Nanobody mutants against the isochorismatase family protein ycdL

The target is ycdL, an isochorismatase family protein from Pseudomonadota. Its sequence is: MLAKGSWDYQLVDELVPQPGDIVLPKPRYSGFFNTPLDSILRSRGIRHLVFTGIATNVCVESTLRDGFFLEYFGVVLEDATHQAGPKFAQKAALFNIETFFGWVSDVETFCDALSPTSFAHIA

The starting binder is a nanobody of 117 residues: QLQLVESGGGLVQAGGSLRLSCTASGSTGFMGWFRQGPGKEREFVASIGSRGDRTYYVDSVKGRFTISRDNAKNTLYLQMNSLKSEDTAVYYCAAKGLLDAPPYFHWGKGTRVTVSS

The two are predicted to dock like this:
């Protein structure tokens, strides 16, 4: 699990890391770029990722797309993420993810559809 | 494996309308329509998100085509109005299963639409 690095990011109680969570500093928007995320996920046999948080079109999309290039399979929960900037940026990011790089779902549908597949939550 | 069956194609005069349907054998996430005209590559036409609230259209069909879905019936629709000869193509249904890997489309066999002048 990733903590988002941002100069305007603030943790609220429901977003505070829990025991067993992994918090990774990241030098850029992608959670994979110059971080141990790939090594950690491979060591745990994780290939499926679920994404929440901000911003849909920045950290979320960049991490999901890097994961796709590294042969991970990512789903973003559209009701648990929000764009940086105007509303069209949300729609464009979700189109790219849904069409080319992964899946778009929502919290209720995802939780109802869960199987024994091991997921990492990227937040 | 997810199966997709298109229907509703046929011969129609320019200016006319057709409604295409695609029934999936199970629950689906993202769904869309692609088409392939004679001697052309398959191109995106329209798509719709899993909840039915996000829709996308290629510019050439905006205002004429409407995509929709009925998740209770696992069915995707394309209402095609004001048809033009350039809309002549085989129309393919595409869908992703829920959390299937890899995130590539499953494809139907297509339904032919011919628009005559």
């Amino acid at each position: 699990m990733l903590a988002k690095g941002s100069w305007d990011y603030q943790l609220v109680d429901e977003l505070v890391p829990q025991p067993g969570d992994i918090v990774l500093p990241k030098p850029r928007y992608s959670g994979f770029f110059n971080t141990p995320l790939d090594s950690i996920l491979r060591s745990r046999g994780i290939r499926h990722l679920v994404f929440t948080g901000i911003a849909t079109n920045v950290c979320v999309e960049s991490t999901l797309r890097d994961g796709f290039f590294l042969e991970y399979f990512g789903v973003v929960l559209e009701d648990a993420t929000h764009q940086a900037g105007p509303k069209f940026a949300q729609k464009a990011a979700l189109f790219n993810i849904e069409t080319f790089f992964g899946w778009v779902s929502d919290v209720e549908t995802f939780c109802d559809a869960l199987s024994p597949t091991s997921f990492a939550h990227i937040a | 494996q997810l199966q997709l069956v298109e229907s509703g194609g046929g011969l129609v005069q320019a200016g006319g309308s057709l409604r295409l349907s695609c029934t999936a054998s199970g629950s689906t996430g993202f769904m869309g329509w692609f088409r392939q005209g004679p001697g052309k590559e398959r191109e995106f036409v329209a798509s719709i998100g899993s909840r039915g609230d996000r829709t996308y259209y290629v510019d050439s069909v905006k205002g004429r085509f409407t995509i929709s879905r009925d998740n209770a019936k696992n069915t995707l629709y394309l209402q095609m109005n004001s048809l033009k000869s350039e809309d002549t193509a085989v129309y393919y249904c595409a869908a992703k299963g829920l959390l299937d890997a890899p995130p590539y489309f499953h494809w139907g066999k297509g339904t032919r639409v011919t628009v005559s002048s």

The site on the target includes strands bearing Phe73, Val75 and Trp103, a helix bearing Lys91, Phe95 and Glu98, and acidic loop residues such as Glu78. Numbering runs sequentially along each chain and follows no antibody scheme. All structures and binding outcomes here are computed, and none is measured. Each mutant is made from, and compared with, the best design so far, called the working design.

Binder Ser50, in the second binding loop (CDR2), only grazes target Glu98 and Val104. True or false: with Ser50 to Gly, the nanobody no longer binds as well as the starting design?

Prediction: False; it binds better in the model, and Gly50 is kept. Glycine makes no lasting target contact, so the gain may come from letting the loop bend more comfortably.

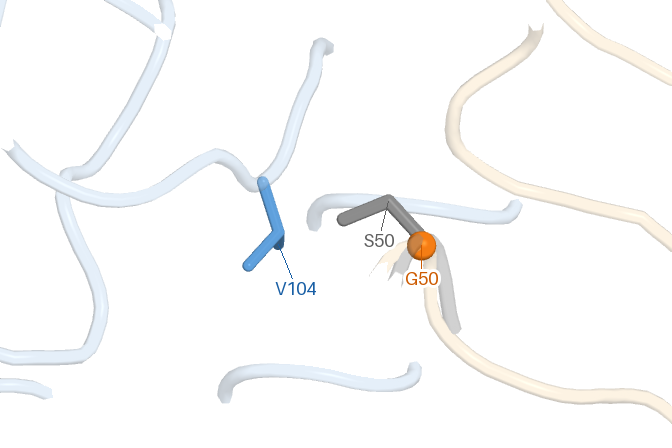
Ser50 to Gly near target Val104, with the old side chain in gray, the new residue in orange and the target in blue. Here and below, any dashes link polar atoms that lie close in one sampled model; the discussion ignores those that don't recur across predictions.

Binder Gly29, in CDR1, has no regular contact with the target. Could you check whether Gly29 to Leu gives the target a stronger partner?

Prediction: Yes, a stronger partner is expected, and Leu29 joins the working design. It rests against target Trp103 and Ser105. Covering this strand surface probably outweighs binder Leu99's loss of contact with target Val75 and Phe110.

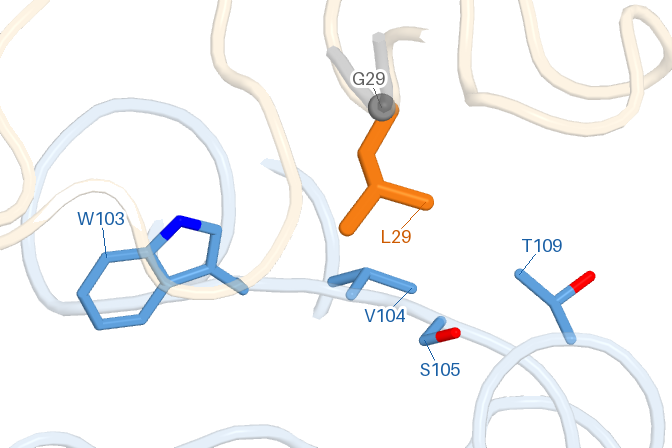
Gly29 to Leu with target Trp103, Val104, Ser105 and Thr109.

In CDR3, binder Leu98 lies against target Val75. Is the Leu98 to Pro mutant worse at binding than the working design?

Prediction: No, they are modelled as comparable, and Leu98 stays. Proline finds no steady partner, but binder Leu99 regains target Phe110, which may offset the loss.

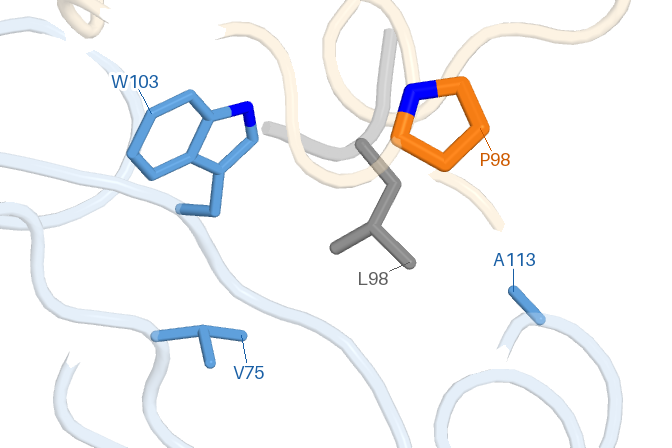
Leu98 to Pro with target Val75, Trp103 and Ala113.

Binder Asp100, also in CDR3, just brushes target Trp103. Would you expect Asp100 to Pro to help the nanobody engage the target?

Prediction: Yes, it is expected to help, and Pro100 is carried forward. It nestles against target Phe73, Gly74, Val75, Trp103 and Phe119, and its backbone hydrogen-bonds to target His48. Binder Leu98 and Leu99 reach target Ala113, and Leu99 trades target Phe119 for Phe110, while binder Gly97 loses a backbone hydrogen bond to target Trp103. A rigid, nonpolar ring likely suits this hydrophobic patch better than a charge that is costly to bury.

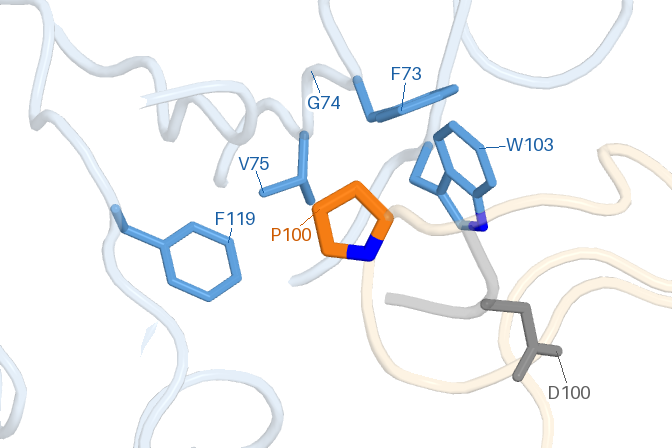
Asp100 to Pro, the old binder laid onto the new pose, with target Phe73, Val75, Trp103 and Phe119.

Next along the loop, binder Ala101 lightly touches target Phe73 and Trp103. True or false: with Ala101 to Phe, the nanobody no longer binds as well as the working design?

Prediction: False; it is predicted to bind about as well, and Ala101 remains. The new ring meets target His48, Thr117 and Phe119, but binder Pro100 loses its hydrogen bond to His48. Gain and loss may cancel.

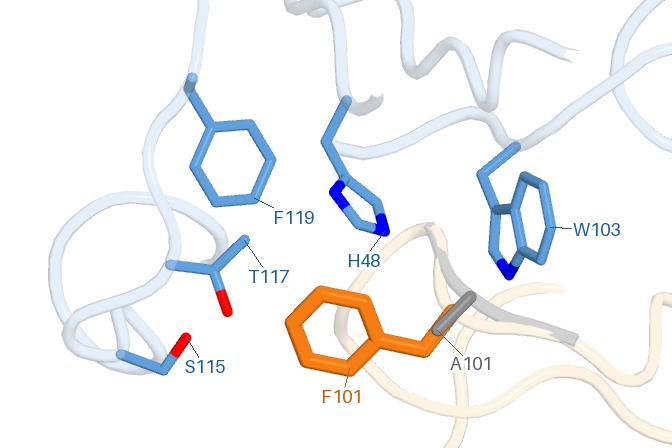
Ala101 to Phe with target His48, Trp103, Thr117 and Phe119.

Binder Leu99 sits against target Phe110 and Ala113, and its backbone hydrogen-bonds to target Trp103. Does Leu99 to Phe give the target a stronger partner?

Prediction: No, an equivalent one in the model, so Leu99 is retained. Phenylalanine turns to target His48, Thr117 and Phe119, and binder Pro100 leaves target Phe73. Farther off, binder Arg51 gains salt bridges to target Asp79 and Asp106. One set of contacts seems to replace another of similar worth.

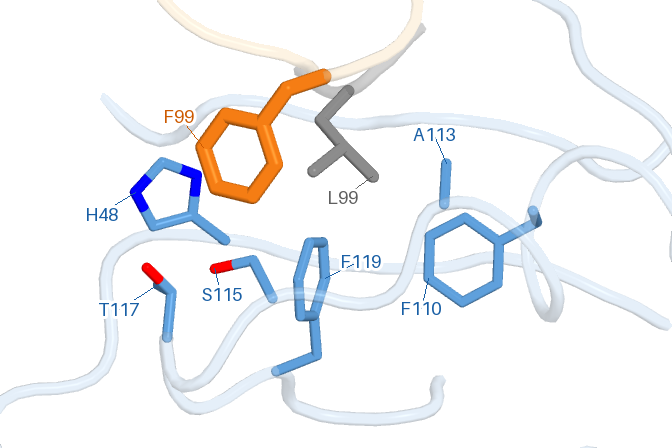
Leu99 to Phe with target His48, Phe110, Ala113, Thr117 and Phe119.

Binder Tyr104, late in CDR3, leans on target Phe68, Phe73 and Trp103. Is the Tyr104 to Val mutant worse at binding than the working design?

Prediction: Yes, its computed binding is worse, and Tyr104 stays. Valine holds no contact with the target, and binder Pro100 slips off target Phe73 and Val75 as the loop's contacts rearrange. A short side chain probably cannot reach across this aromatic cluster.

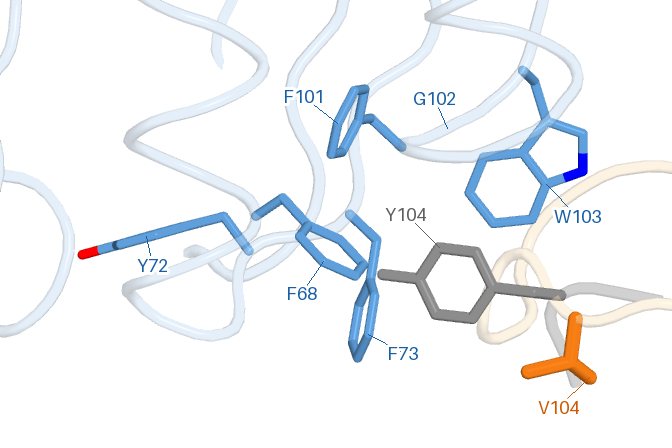
Tyr104 to Val with target Phe68, Phe73 and Trp103.

Back in CDR2, binder Gly52 has no settled contact with the target. Would you expect Gly52 to Arg to help engagement?

Prediction: No, modelled engagement seems unaffected, and Gly52 is kept. The arginine finds no partner either, perhaps because it faces solvent. Shifts elsewhere, including salt bridges from binder Arg51 to target Asp106 and Glu108, bring no net benefit.

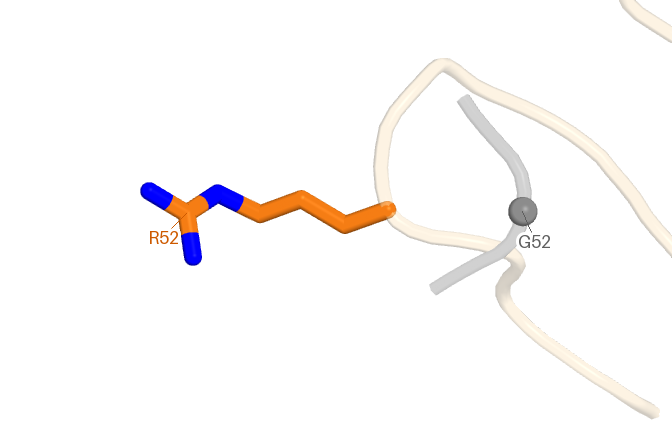
Gly52 to Arg, with no target residue close enough to be drawn.

Binder Phe30, in CDR1, rests on target Glu98. True or false: with Phe30 to Arg, the nanobody no longer binds as well as the working design?

Prediction: True, it is predicted to bind far less well, so Phe30 remains. Arginine still lies against Glu98 and adds a salt bridge to it. However, binder Phe44 loses its packing with target Phe95, and binder Tyr56 its hydrogen bond to that residue's backbone. A long, charged side chain may unsettle the fit along this helix, where binder Arg54 already pairs with Glu98.

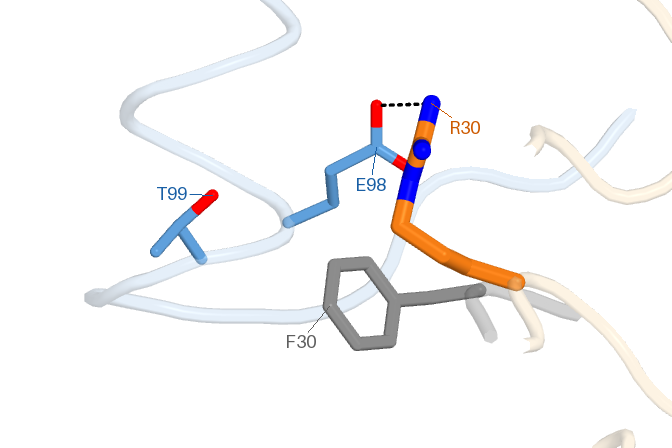
Phe30 to Arg with target Glu98 and Thr99.

At the base of CDR3, binder Lys96 hydrogen-bonds to the backbone of target Glu98 and Gly102 and lies along target Trp103. Could you check whether Lys96 to Ser makes a stronger partner?

Prediction: No, an equivalent one is expected, and Lys96 stays. Serine only skims Trp103, while binder Tyr104 picks up target Gly102. The lysine's hydrogen bonds may do little more than repay the cost of taking its charge out of water.

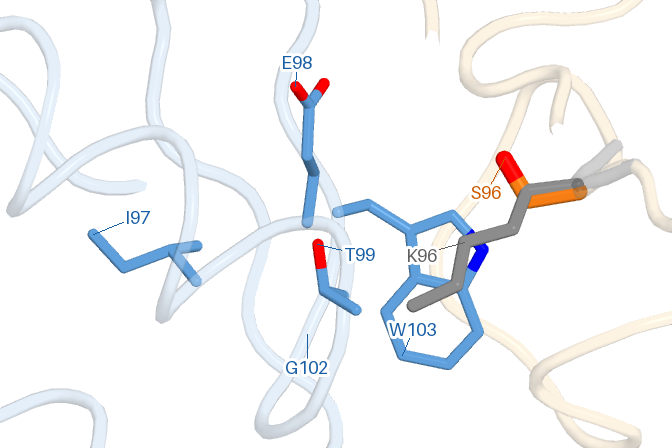
Lys96 to Ser with target Glu98, Gly102 and Trp103.

Binder Gly49, in CDR2, makes glancing contact with target Glu98. Is the Gly49 to Ser mutant worse at binding?

Prediction: No, the two are comparable in the model, and Gly49 is retained. Serine touches Glu98 just as lightly, and binder Phe30 gains target Thr99. There appears to be room for a small side chain, but little for it to do.

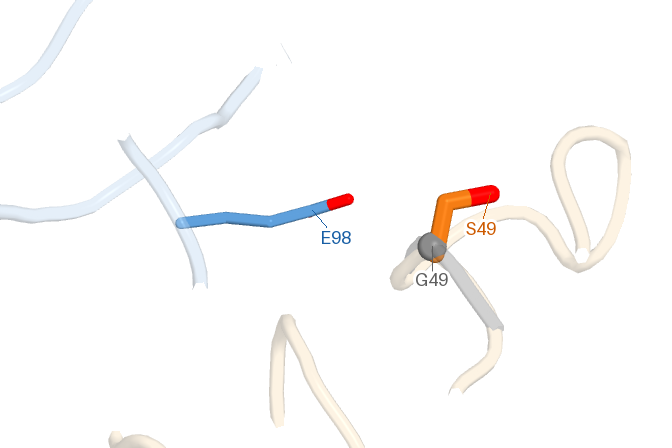
Gly49 to Ser with target Glu98.

In the same loop, binder Arg51 lies against target Asp106. Would you expect Arg51 to Gln to help the nanobody engage?

Prediction: No, computed engagement is about the same, so Arg51 stays. Glutamine hydrogen-bonds to Asp106, suggesting that a neutral polar group serves as well as a positive charge beside this acidic loop.

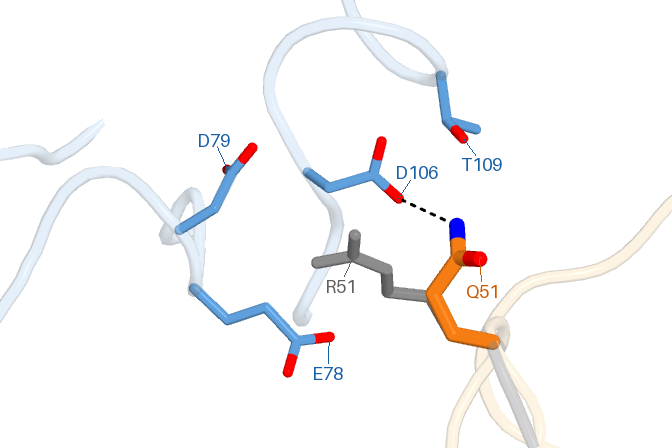
Arg51 to Gln with target Glu78, Asp79, Asp106 and Thr109.

Binder Lys96 still reaches target Trp103 and the backbone of target Glu98 and Gly102. True or false: with Lys96 to Phe, the nanobody no longer binds as well as the working design?

Prediction: True, predicted binding is far worse, and the mutation is dropped. The mutant cannot be placed reliably on the target, so no contacts explain the result. Since serine is tolerated, a bulky, rigid ring may simply not fit where the flexible lysine does.

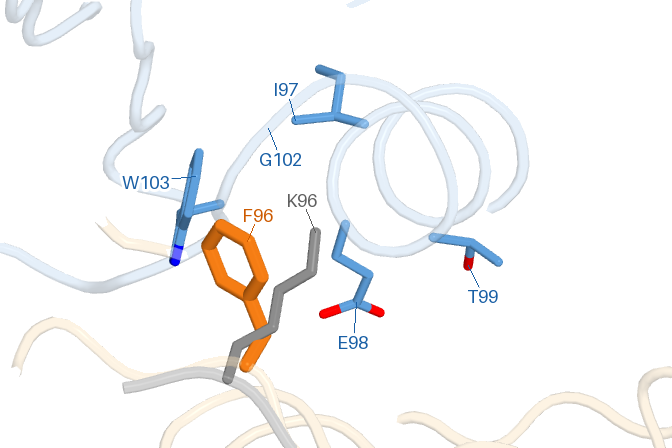
Lys96 to Phe, laid onto the earlier design's pose, with target Glu98, Gly102 and Trp103.

Binder Pro100 contacts target Phe73, Gly74, Val75, Trp103 and Phe119, with a backbone hydrogen bond to target His48. Does Pro100 to Met give the target a stronger partner?

Prediction: No, a weaker one is expected, and Pro100 remains. Of those contacts methionine keeps only Phe119. Binder Pro103 moves onto target Phe73 and Trp103, but binder Leu98 and Leu99 leave target Ala113. Being nonpolar seems insufficient without proline's hold on the loop's shape.

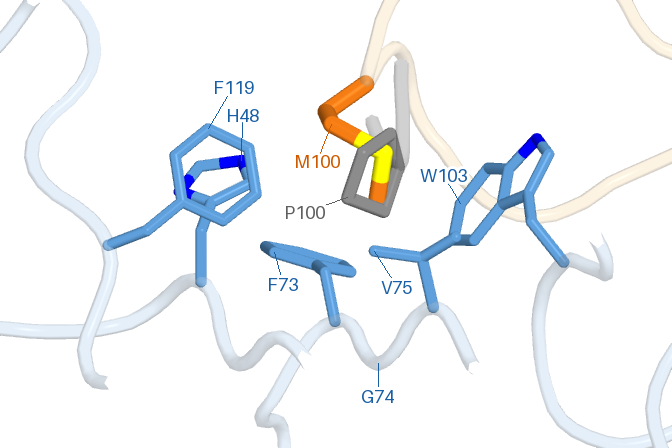
Pro100 to Met with target His48, Phe73, Val75, Trp103 and Phe119.

Binder Phe30 presses its ring against target Glu98. Is the Phe30 to Val mutant worse at binding than the working design?

Prediction: No, they are predicted to be comparable, and Phe30 is kept. Valine preserves the Glu98 contact, although hydrogen bonds from binder Tyr56 to target Phe95 and from binder Pro100 to target His48 disappear. An aromatic ring appears unnecessary here.

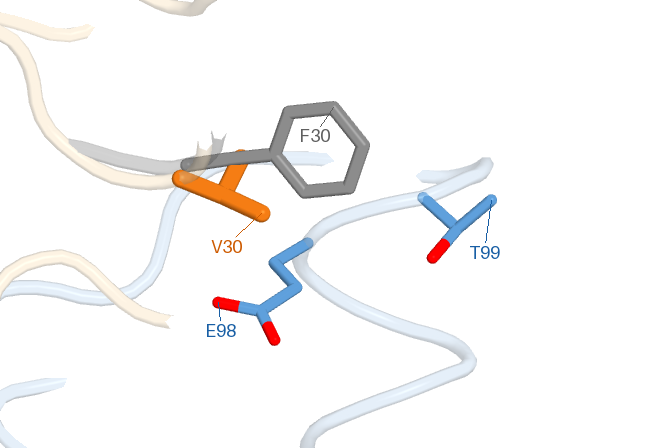
Phe30 to Val with target Glu98 and Thr99.

Binder Pro100 occupies the patch around target Phe73, Val75 and Trp103. Would you expect Pro100 to Glu to help engagement?

Prediction: No, it is expected to hinder engagement, so Pro100 stays. Glutamate merely brushes Trp103, and binder Leu99 gives up target Phe110 and Ala113 for Phe119. As with aspartate, the likely causes are a looser loop and a charge facing a nonpolar surface.

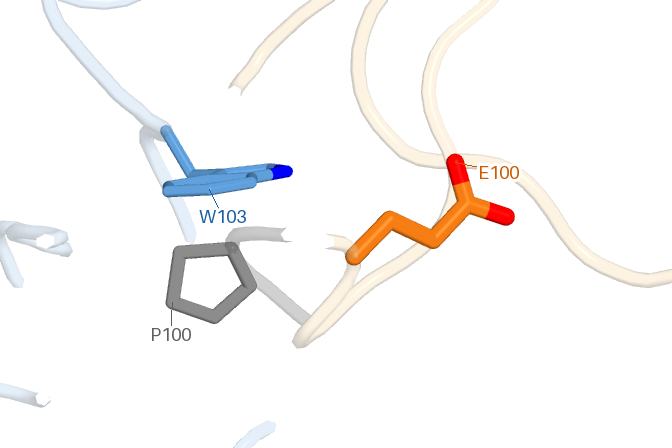
Pro100 to Glu, the old binder laid onto the new pose, with target Trp103.

Binder Tyr104 sits among target Phe68, Phe73 and Trp103. True or false: with Tyr104 to Trp, the nanobody no longer binds as well as the working design?

Prediction: False; it binds about as well in the model, and Tyr104 remains. Tryptophan keeps those partners and adds target Phe101. Set beside valine, this suggests that a large aromatic ring matters, while further bulk adds little.

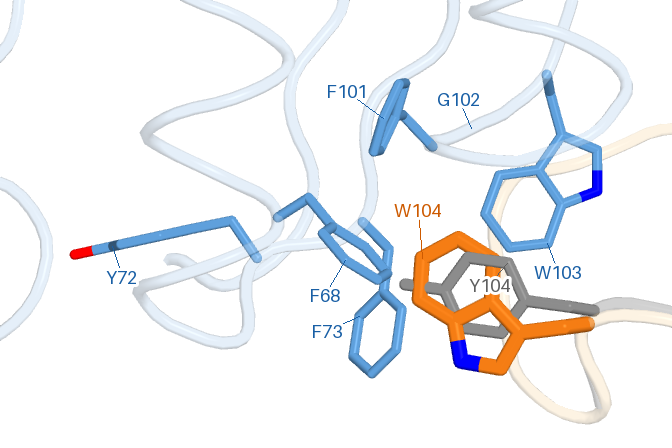
Tyr104 to Trp with target Phe68, Phe73, Phe101 and Trp103.

Binder Phe30 has target Glu98 as its packing partner. Could you check whether Phe30 to Gln gives the target a stronger binder?

Prediction: No, its computed binding is equivalent, and Phe30 stays. Glutamine rests on Glu98 and hydrogen-bonds to target Thr99. Binder Tyr56 loses its hydrogen bond to target Phe95, while binder Arg51 gains salt bridges to target Asp79 and Asp106. Polarity seems acceptable here, which points to charge or length as arginine's problem.

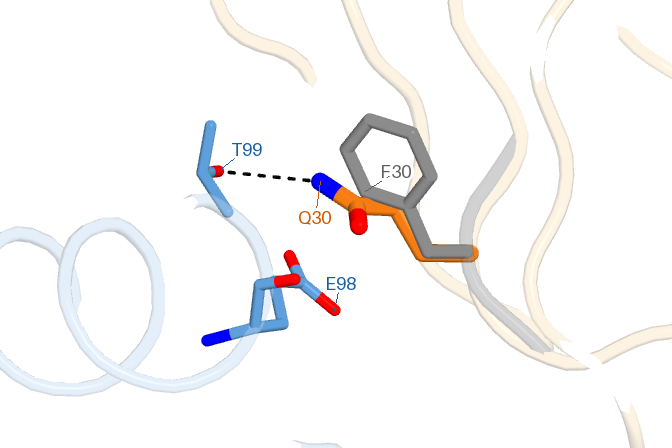
Phe30 to Gln with target Glu98 and Thr99.

Binder Pro100 bonds to target His48 and covers the hydrophobic patch beside it. Is the Pro100 to Ile mutant worse at binding than the working design?

Prediction: Yes, it is modelled as worse, and Pro100 is retained. Isoleucine scarcely reaches target Trp103. Binder Ala101 and Pro103 gain target Phe73, but binder Tyr104 loses both Phe73 and Trp103. With nonpolar and acidic alternatives alike falling short, proline's ring and constrained backbone are probably what count.

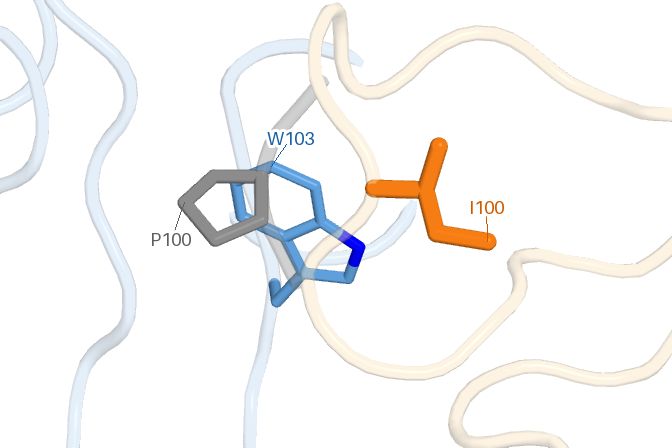
Pro100 to Ile, the old binder laid onto the new pose, with target Trp103.

The best design overall combines Ser50 to Gly, Gly29 to Leu and Asp100 to Pro. It is predicted to bind far better than the start, and its interface is modelled with confidence. Its sequence is: QLQLVESGGGLVQAGGSLRLSCTASGSTLFMGWFRQGPGKEREFVASIGGRGDRTYYVDSVKGRFTISRDNAKNTLYLQMNSLKSEDTAVYYCAAKGLLPAPPYFHWGKGTRVTVSS

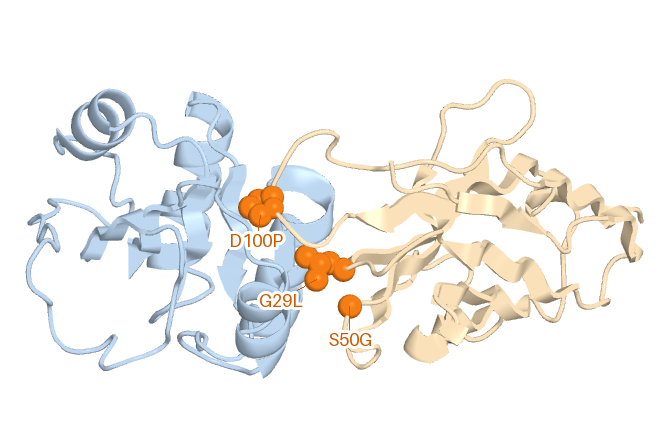
The whole final complex, with the target in pale blue, the binder in pale orange and the side chains that differ from the start as orange spheres.

What, then, does this target want from a binder? The predictions favor a CDR3 shaped to cover the hydrophobic surface around target Phe73, Val75 and Trp103, with proline at binder position 100 and a large aromatic residue, tyrosine or tryptophan, at 104. They also favor leucine over glycine at binder position 29, against target Trp103 and Ser105, and glycine over serine at binder position 50. Binder Phe44, Arg54, Thr55 and Tyr56 supply aromatic packing, a salt bridge and hydrogen bonds along the target helix from Lys91 to Glu98, though no mutant tests them directly.

The predictions allow phenylalanine, valine or glutamine at binder position 30 and lysine or serine at 96, and are indifferent to the changes tried at 49, 51, 52, 98, 99 and 101. They weigh most heavily against arginine at 30 and phenylalanine at 96, and also against replacing Pro100 or shrinking Tyr104 to valine. An added salt bridge or aromatic contact is not enough to improve predicted binding, so each is best judged alongside what it displaces elsewhere in the interface.